The surface this antibody Fv covers on its target, a DUF2218 domain-containing protein from Actinomycetes, is made of two helical stretches and a neighbouring loop. It mixes small hydrophobic side chains with arginines, histidines and a few acids.

Target sequence: MTNTATATVATTAAPRYAKQLASHLGRRSEIKEIGEDIAIVLTVGECRLHSTPEALELTATADTEEDLKTVTRVVGSHLERFGQRNELAVDWNY

Starting Fv: VH: QVQLQQSGDDLVKPGASVKLSCKASGYTFDDDFFDWIKQRPGQGLEWIGRIFPGFDWIYYNEIFKGKATLTVDISSSTAYIQLSSLSSEDSAVYFCARGNILNPRMEYWGQGTSVTVSS VL: DIQMTQSPASLSASVGETVTITCRTSGDVRGYVAWYQQKQGKSPQLLVYNANKLADGVPSRFSGSGSVTQYTLKISSLQPEDFGNYYCQHYRSTPPTFGGGTKVEIK

Folding the sequences together gives this model.
């Protein structure tokens, strides 16, 4: 059974943030390019990043609710750190 | 290199509590965790739980909920495990280990702390 | 939770022999398997991760393989310093679990 969470982060810099996440997390995880989307593949789940002109859209998946929280916390906290100057907040819908 | 220094061995009475420490030094990576692992004499390895110094989240093995409490002091880079209501089943060596959440193999291990619960 | 069934529980071999230790998992762990060596009185040390990657400083006589639910640690040309206990572990999901261990004795 797949557990899913989503977030939409309002920004006009979505491609830059997506590249920052991929560059940082790709040091220890697999990064897949799917069309214009990026998937960050962690051991316990993954997160797909979709950029639009107005937002970075995140879709996290995992086999359990606990592992889903791991994926969302890892991706969300790094994105919030990168966007700290602009007060980005990542609010997940579970 | 990352080094993990654990507190000294303890002899404790049944029903008491004990608090063990694991101090990390050297270079560490973002998103590193502390794990605690139990090994009873002549037995295998049993995962107790995981705590993340950079986040306020903890995972417990279900069988250790109520027995173990994990904490961390970020300023000293020291993780703690408190074991409550001690019985002979709690006599074991307790290891701490570190790894990174992105690929969470246990890359670095402390030397272990032996806890003996007297009868 | 995913269970790790490790075999054999013990084995004896001479210096120079090749030995093989196997772990079977109760579910697909996608190669997220580590192997640890624990010498008597010491802490475990990482040997292999991601099924087939050697940890830094580990001699090339150690190798890992496997996929899906079956994983193997091979020790070629066994040396006197290789005796001790070996444990597999998956980290595909939480909780990570260990195999029961294999005691390797040198004749």
């Amino acid at each position: 059974m797949t557990n899913t969470a989503t977030a939409t982060v309002a920004t006009t810099a979505a491609p830059r943030y997506a590249k920052q996440l991929a560059s940082h997390l790709g040091r220890r995880s697999e990064i897949k390019e799917i069309g214009e989307d990026i998937a960050i593949v962690l051991t316990v789940g993954e997160c797909r990043l979709h950029s639009t002109p107005e937002a970075l859209e995140l879709t996290a998946t995992a086999d359990t609710e606990e592992d889903l929280k791991t994926v969302t916390r890892v991706v969300g906290s790094h994105l919030e750190r990168f966007g700290q100057r602009n007060e980005l907040a990542v609010d997940w819908n579970y | 290199q990352v080094q993990l220094q654990q507190s000294g061995d303890d002899l404790v009475k049944p029903g008491a509590s004990v608090k063990l420490s694991c101090k990390a030094s050297g270079y560490t990576f973002d998103d590193d965790f502390f794990d605690w692992i139990k090994q009873r004499p002549g037995q295998g390895l049993e995962w107790i739980g995981r705590i993340f110094p950079g986040f306020d989240w903890i995972y417990y093995n279900e069988i250790f909920k109520g027995k173990a409490t994990l904490t961390v002091d970020i300023s000293s880079s020291t993780a703690y495990i408190q074991l409550s209501s001690l019985s002979s089943e709690d006599s074991a060596v307790y290891f701490c280990a570190r790894g990174n959440i992105l690929n969470p193999r246990m890359e670095y291990w402390g030397q272990g702390t032996s806890v003996t619960v007297s009868s | 939770d995913i269970q790790m069934t490790q075999s054999p529980a013990s084995l004896s071999a001479s210096v120079g022999e090749t030995v093989t230790i196997t772990c079977r998992t109760s579910g697909d762990v996608r190669g997220y398997v580590a192997w640890y060596q624990q010498k008597q009185g010491k802490s475990p040390q990482l040997l292999v991760y991601n099924a087939n990657k050697l940890a830094d400083g580990v001699p090339s006589r150690f190798s890992g393989s496997g996929s899906v639910t079956q994983y193997t640690l091979k020790i070629s040309s066994l040396q006197p310093e290789d005796f001790g206990n070996y444990y597999c572990q998956h980290y595909r999901s939480t909780p990570p679990t260990f195999g029961g261990g294999t005691k390797v004795e040198i004749k």

Numbering runs sequentially along each chain, without an antibody numbering scheme. All structures and binding changes here are computed, and none is measured. Each candidate is built on and compared with the incumbent, the best design so far.

## Candidate 1: heavy-chain P104N

P104, in CDR-H3, rests against target T43. So here's the deal with P104N: it is predicted to bind better, and it becomes the incumbent. N104 still rests on T43, while heavy-chain N103 now hydrogen-bonds to that residue through its backbone, and heavy-chain R105 no longer sits near the like charge of target R28. Removing the proline may let the loop settle more comfortably.

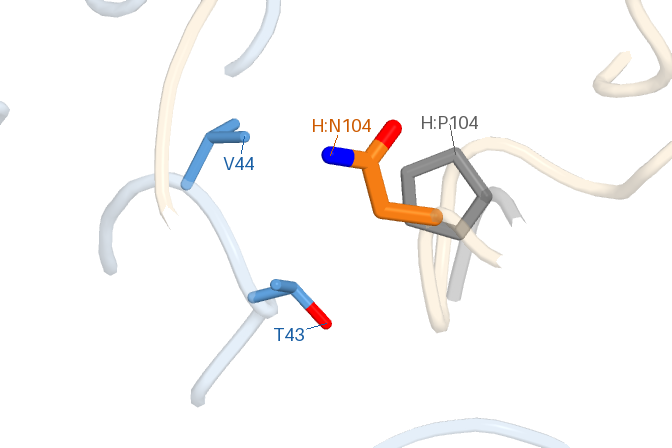
Heavy-chain P104N beside target T43 and V44, with the old side chain gray, the new one orange and target residues blue. Only one of the repeated predictions is pictured each time, with dashes for its possible hydrogen bonds; the discussion ignores those that don't recur across predictions.

## Candidate 2: light-chain R92T

R92, in CDR-L3, hydrogen-bonds to the backbone of target T43 and forms a salt bridge with target D63. For R92T, the computed result is a loss relative to the incumbent. Threonine only grazes target T43 and V44, probably because it has neither the reach nor the charge to replace arginine.

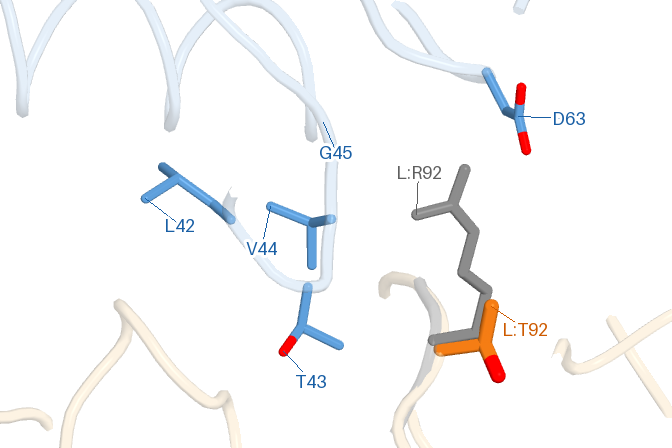
Light-chain R92T with target T43, V44 and D63.

## Candidate 3: heavy-chain N103T

N103, in CDR-H3, uses its backbone to hydrogen-bond to target T43. The modelled interface after N103T is plausibly as stable as before, so the incumbent stays. Threonine keeps that bond, as you might expect when the main chain does the work.

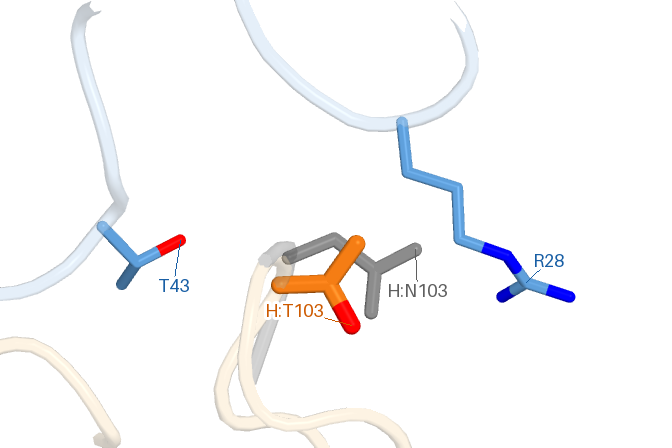
Heavy-chain N103T with target R28 and T43.

## Candidate 4: heavy-chain Y59F

Y59, in CDR-H2, lies against target E66 and hydrogen-bonds to the E66 backbone and to target T70. With Y59F applied, predicted binding is maintained, and the swap is not kept. The ring still lies on E66 but the hydrogen bonds go, suggesting that the hydroxyl adds little net benefit.

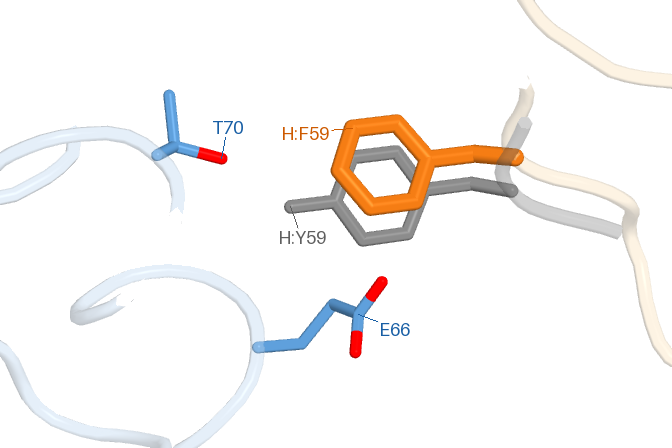
Heavy-chain Y59F with target E66 and T70.

## Candidate 5: heavy-chain W57Y

W57, also in CDR-H2, covers target K69, T70 and R73. The computed verdict on W57Y is inconsequential, so tryptophan stays. Tyrosine retains only the R73 contact, and heavy-chain D30 picks up packing against target H78. A smaller aromatic ring seems adequate here.

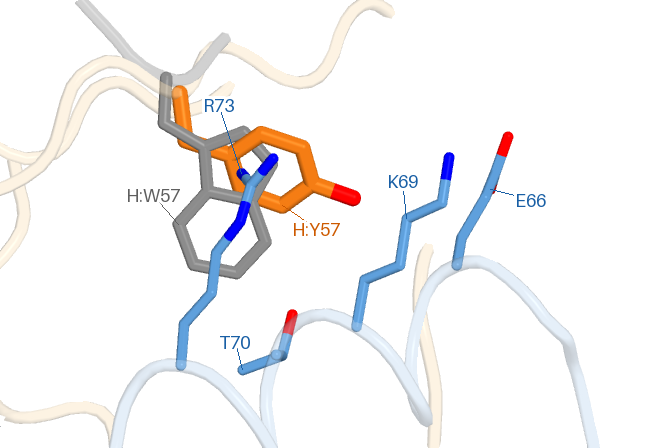
Heavy-chain W57Y with target K69, T70 and R73.

## Candidate 6: heavy-chain D30Y, D31Q and F55Y

In the incumbent's CDR-H1, D30 forms a salt bridge with target R81, and D31 touches and hydrogen-bonds to target H78. F55, in CDR-H2, leans on target R73. If we introduce all three swaps, the prediction is looser binding, and they are dropped. Y55 adds a hydrogen bond to target S77, but neither Y30 nor Q31 holds a steady contact. The lost salt bridge is a reasonable suspect, though this candidate cannot separate the effects.

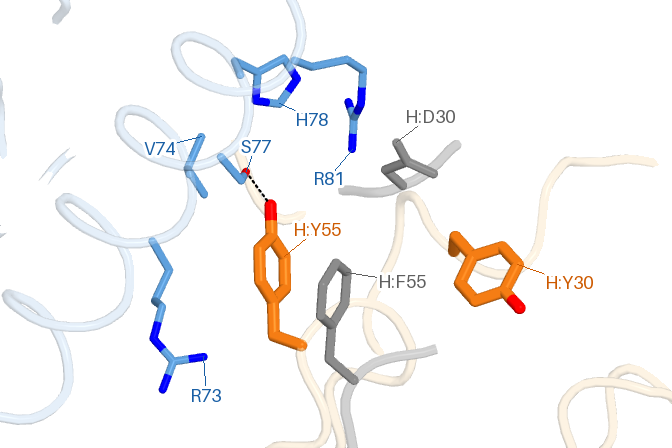
Heavy-chain F55Y and D30Y with target R73, S77, H78 and R81.

## Candidate 7: heavy-chain D31Y

Now D31, with its hydrogen bond and packing at target H78, changes alone. Here's the deal with D31Y: it is expected to bind about the same, and the incumbent holds. Tyrosine lies against target V74 and H78 and hydrogen-bonds to S77. The new contacts may just offset the lost bond and the cost of fitting a large ring.

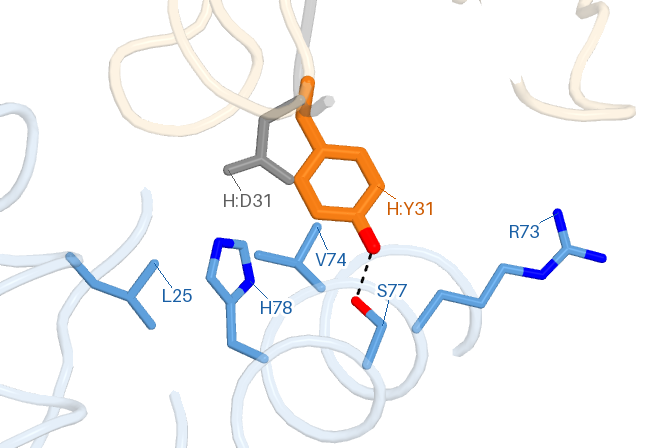
Heavy-chain D31Y with target V74, S77 and H78.

## Candidate 8: heavy-chain D31T

The same aspartate, still bonded to target H78, becomes threonine. For D31T, the computed result is a gain, making this the new incumbent. T31 only brushes target V74 and H78, but its neighbours engage: heavy-chain F29 settles against target H24 and R27, and heavy-chain D30 hydrogen-bonds to H24. A small, neutral side chain may help the whole loop seat itself.

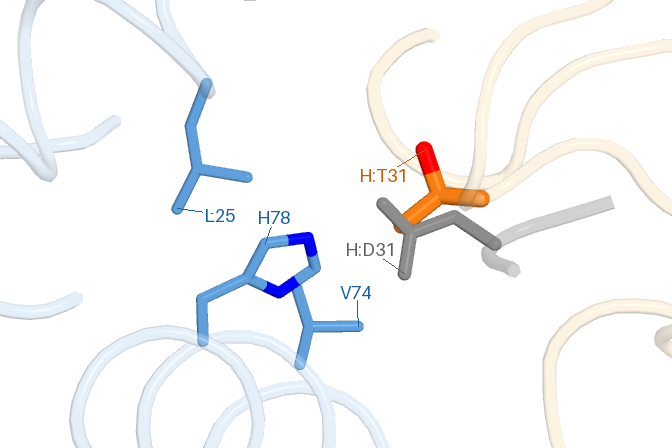
Heavy-chain D31T with target L25, V74 and H78.

## Candidate 9: heavy-chain F52I

F52, in CDR-H2, has no lasting contact with the target. The modelled interface after F52I is plausibly just as stable, and the incumbent is unchanged. Isoleucine makes no lasting contact either, which probably explains the indifference.

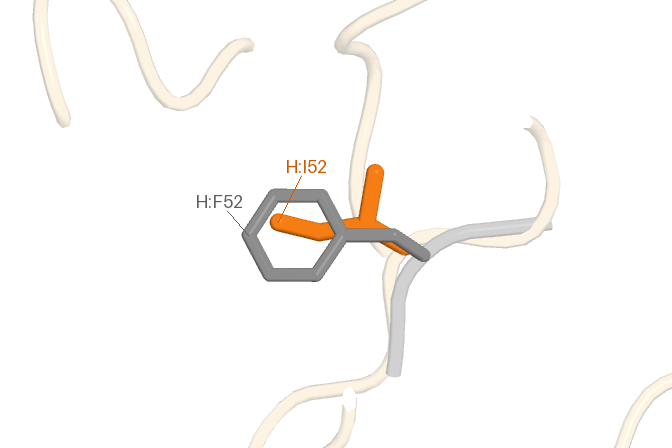
Heavy-chain F52I, with no target residue close enough to draw.

## Candidate 10: heavy-chain F52I and N103T, light-chain S93L

Heavy-chain F52 is off the interface, heavy-chain N103 has its backbone bond to target T43, and light-chain S93, in CDR-L3, skims target V44 and D67. With the three swaps applied, predicted binding is enhanced, and all pass into the new incumbent.

I52 and T103 behave like the residues they replace, and L93 lightly touches target V44, D63 and D67. Elsewhere, heavy-chain W57, L102 and N104 gain packing on target S77, S29 and V44, respectively, while light-chain Y91 eases off T43. The heavy-chain swaps were each neutral alone, so it is tempting to credit S93L, but it is untested by itself and the combination may be what counts.

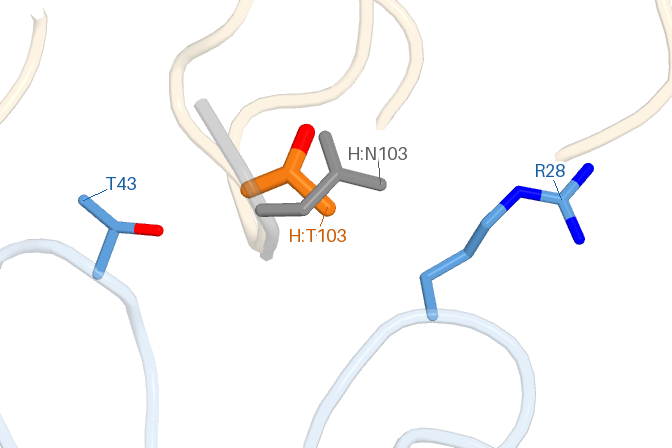
Heavy-chain N103T with target R28 and T43.

## Candidate 11: light-chain Y91L

Y91, in CDR-L3, now makes only glancing contact with target T43 and V44. The computed verdict on Y91L is strongly detrimental, so tyrosine stays. Leucine has no steady target contact, and heavy-chain Y59 and I101 lose hold of target T70 as other contacts shift. Y91's own contacts don't explain so large a loss; it may support the surrounding loops.

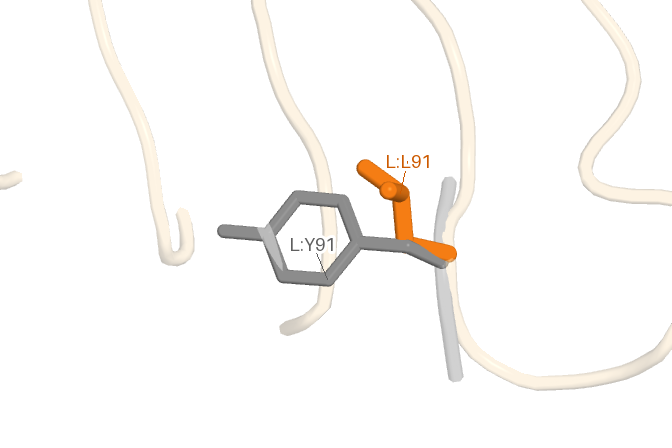
Light-chain Y91L, with the old binder laid onto the new pose and no target residue close enough to draw.

## Candidate 12: heavy-chain N100W

N100, in CDR-H3, sits against target R28. If we introduce N100W, the prediction is much looser binding, and the swap is discarded. Tryptophan reaches target L25 as well as R28, but heavy-chain D30 loses its hydrogen bonds to target H24 and H78, and heavy-chain F29 leaves target R27. The bulky ring seems to make room for itself at CDR-H1's expense.

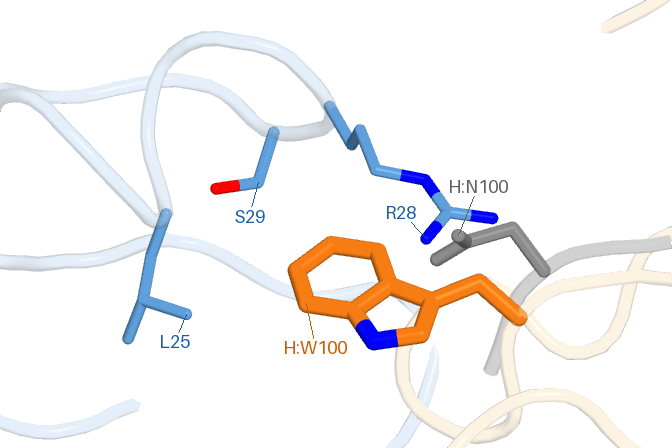
Heavy-chain N100W with target L25, R28 and S29.

## Candidate 13: light-chain L93I

L93 is in light contact with target V44, D63 and D67. So here's the deal with L93I: predicted binding is about the same, and leucine remains. Isoleucine skims target V44, T64 and D67, a fit probably too loose to distinguish the isomers.

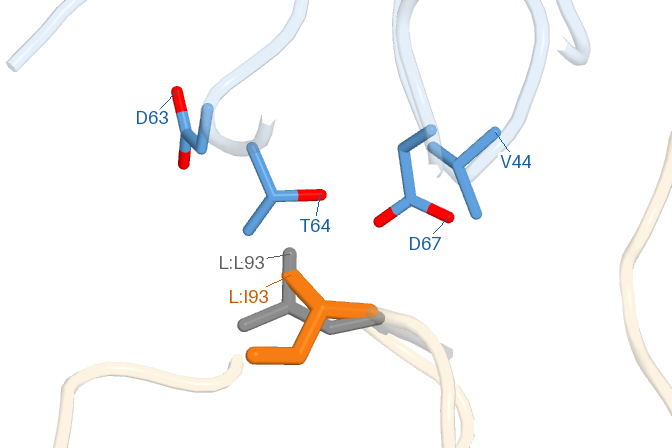
Light-chain L93I with target V44, D63, T64 and D67.

## Candidate 14: heavy-chain F29W, D30R and N104K

F29 lies across target H24, R27 and R28. D30 touches and hydrogen-bonds to target H24 and H78 and pairs with R81, while N104 rests on target T43 and V44. For this trio, the computed result is a large loss, and none is kept. W29 retains only R27, and R30 puts a positive charge next to R81, although K104 gains a salt bridge with target D67. Charge repulsion is a likely contributor, but no swap is isolated here.

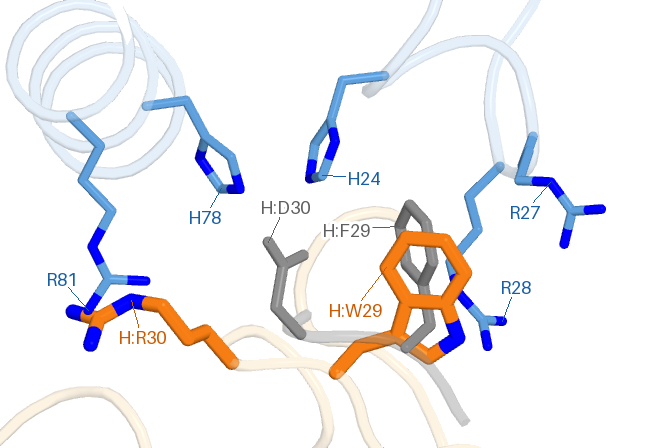
Heavy-chain F29W and D30R with target H24, R27, R28, H78 and R81.

## Candidate 15: heavy-chain D30H

D30, which links target H24, H78 and R81, now changes alone. The modelled interface after D30H is plausibly far less stable, so aspartate stays. Histidine touches H78 and R81 and hydrogen-bonds to R81, but the salt bridge and the bonds to the target histidines are gone. Heavy-chain F29 also slips off target H24 and R27. This site appears to need a compact negative group, which fits the losses in both combinations that replaced D30.

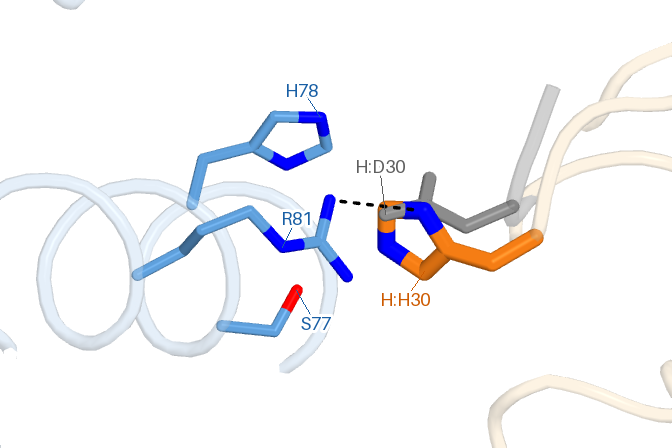
Heavy-chain D30H near target S77, H78 and R81, with the old binder laid onto the new pose.

## Candidate 16: heavy-chain L102M, light-chain Y91F and R92K

Heavy-chain L102, in CDR-H3, nestles among target L25, R28, S29 and L42, with a backbone-to-backbone hydrogen bond to T43. Light-chain Y91 grazes target T43 and V44, and light-chain R92 bonds to the T43 backbone and D63. With these swaps applied, predicted binding is sharply reduced, and the incumbent stands.

M102 keeps most of leucine's contacts, trading target S29 for V74, whereas F91 and K92 make no steady ones. That points toward the light-chain swaps, in line with earlier losses at both positions, without clearing L102M.

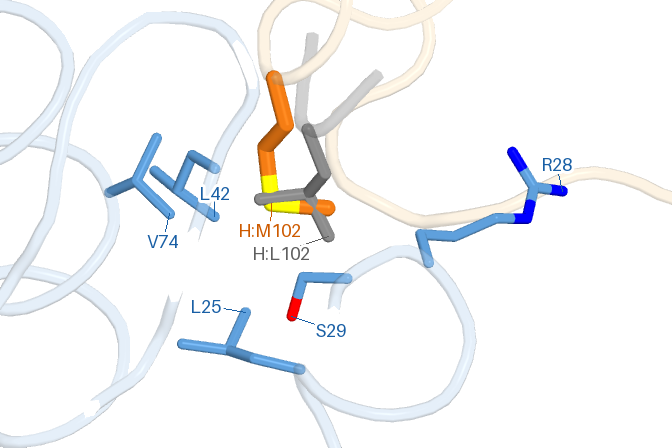
Heavy-chain L102M with target L25, R28, S29, L42 and V74.

## The final design and what the target wants

The best design is candidate 10, carrying heavy-chain D31T, F52I, N103T and P104N plus light-chain S93L. It is predicted to bind far better than the starting Fv, with a confidently modelled interface.

Final Fv: VH: QVQLQQSGDDLVKPGASVKLSCKASGYTFDTDFFDWIKQRPGQGLEWIGRIIPGFDWIYYNEIFKGKATLTVDISSSTAYIQLSSLSSEDSAVYFCARGNILTNRMEYWGQGTSVTVSS VL: DIQMTQSPASLSASVGETVTITCRTSGDVRGYVAWYQQKQGKSPQLLVYNANKLADGVPSRFSGSGSVTQYTLKISSLQPEDFGNYYCQHYRLTPPTFGGGTKVEIK

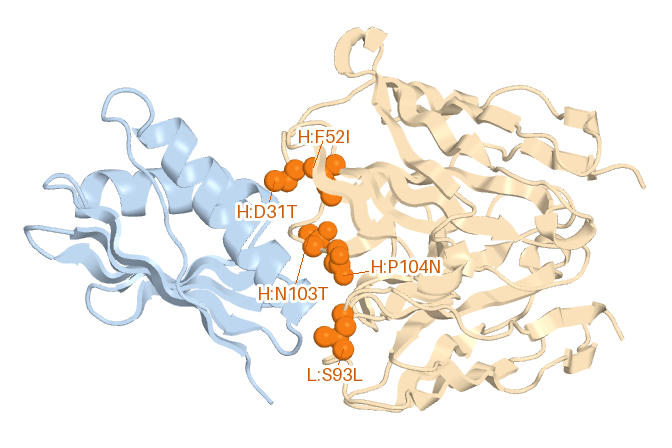
The whole final complex, with the target pale blue, the binder pale orange and side chains that differ from the start as orange spheres.

The predictions favor matching charges at two sites: aspartate at heavy-chain 30 for target H24, H78 and R81, and arginine at light-chain 92 for target D63 and the T43 backbone. Light-chain R30 and T94 add polar contacts to target D63 and D67, though neither was varied.

Between those sites, the modelled interface uses hydrophobic heavy-chain L102 against target L25 and L42, CDR-H3 backbone bonds to target T43, and aromatics at heavy-chain 29, 55, 57 and 59 along the helices. The predictions prefer a small, neutral threonine at heavy-chain 31, asparagine over proline at heavy-chain 104, and tyrosine at light-chain 91. Heavy-chain 52, 57, 59 and 103 and light-chain 93 tolerate the substitutes tried.

They argue against giving up either charge match, adding bulk at heavy-chain 100, and assuming that a residue with little target contact is free to change.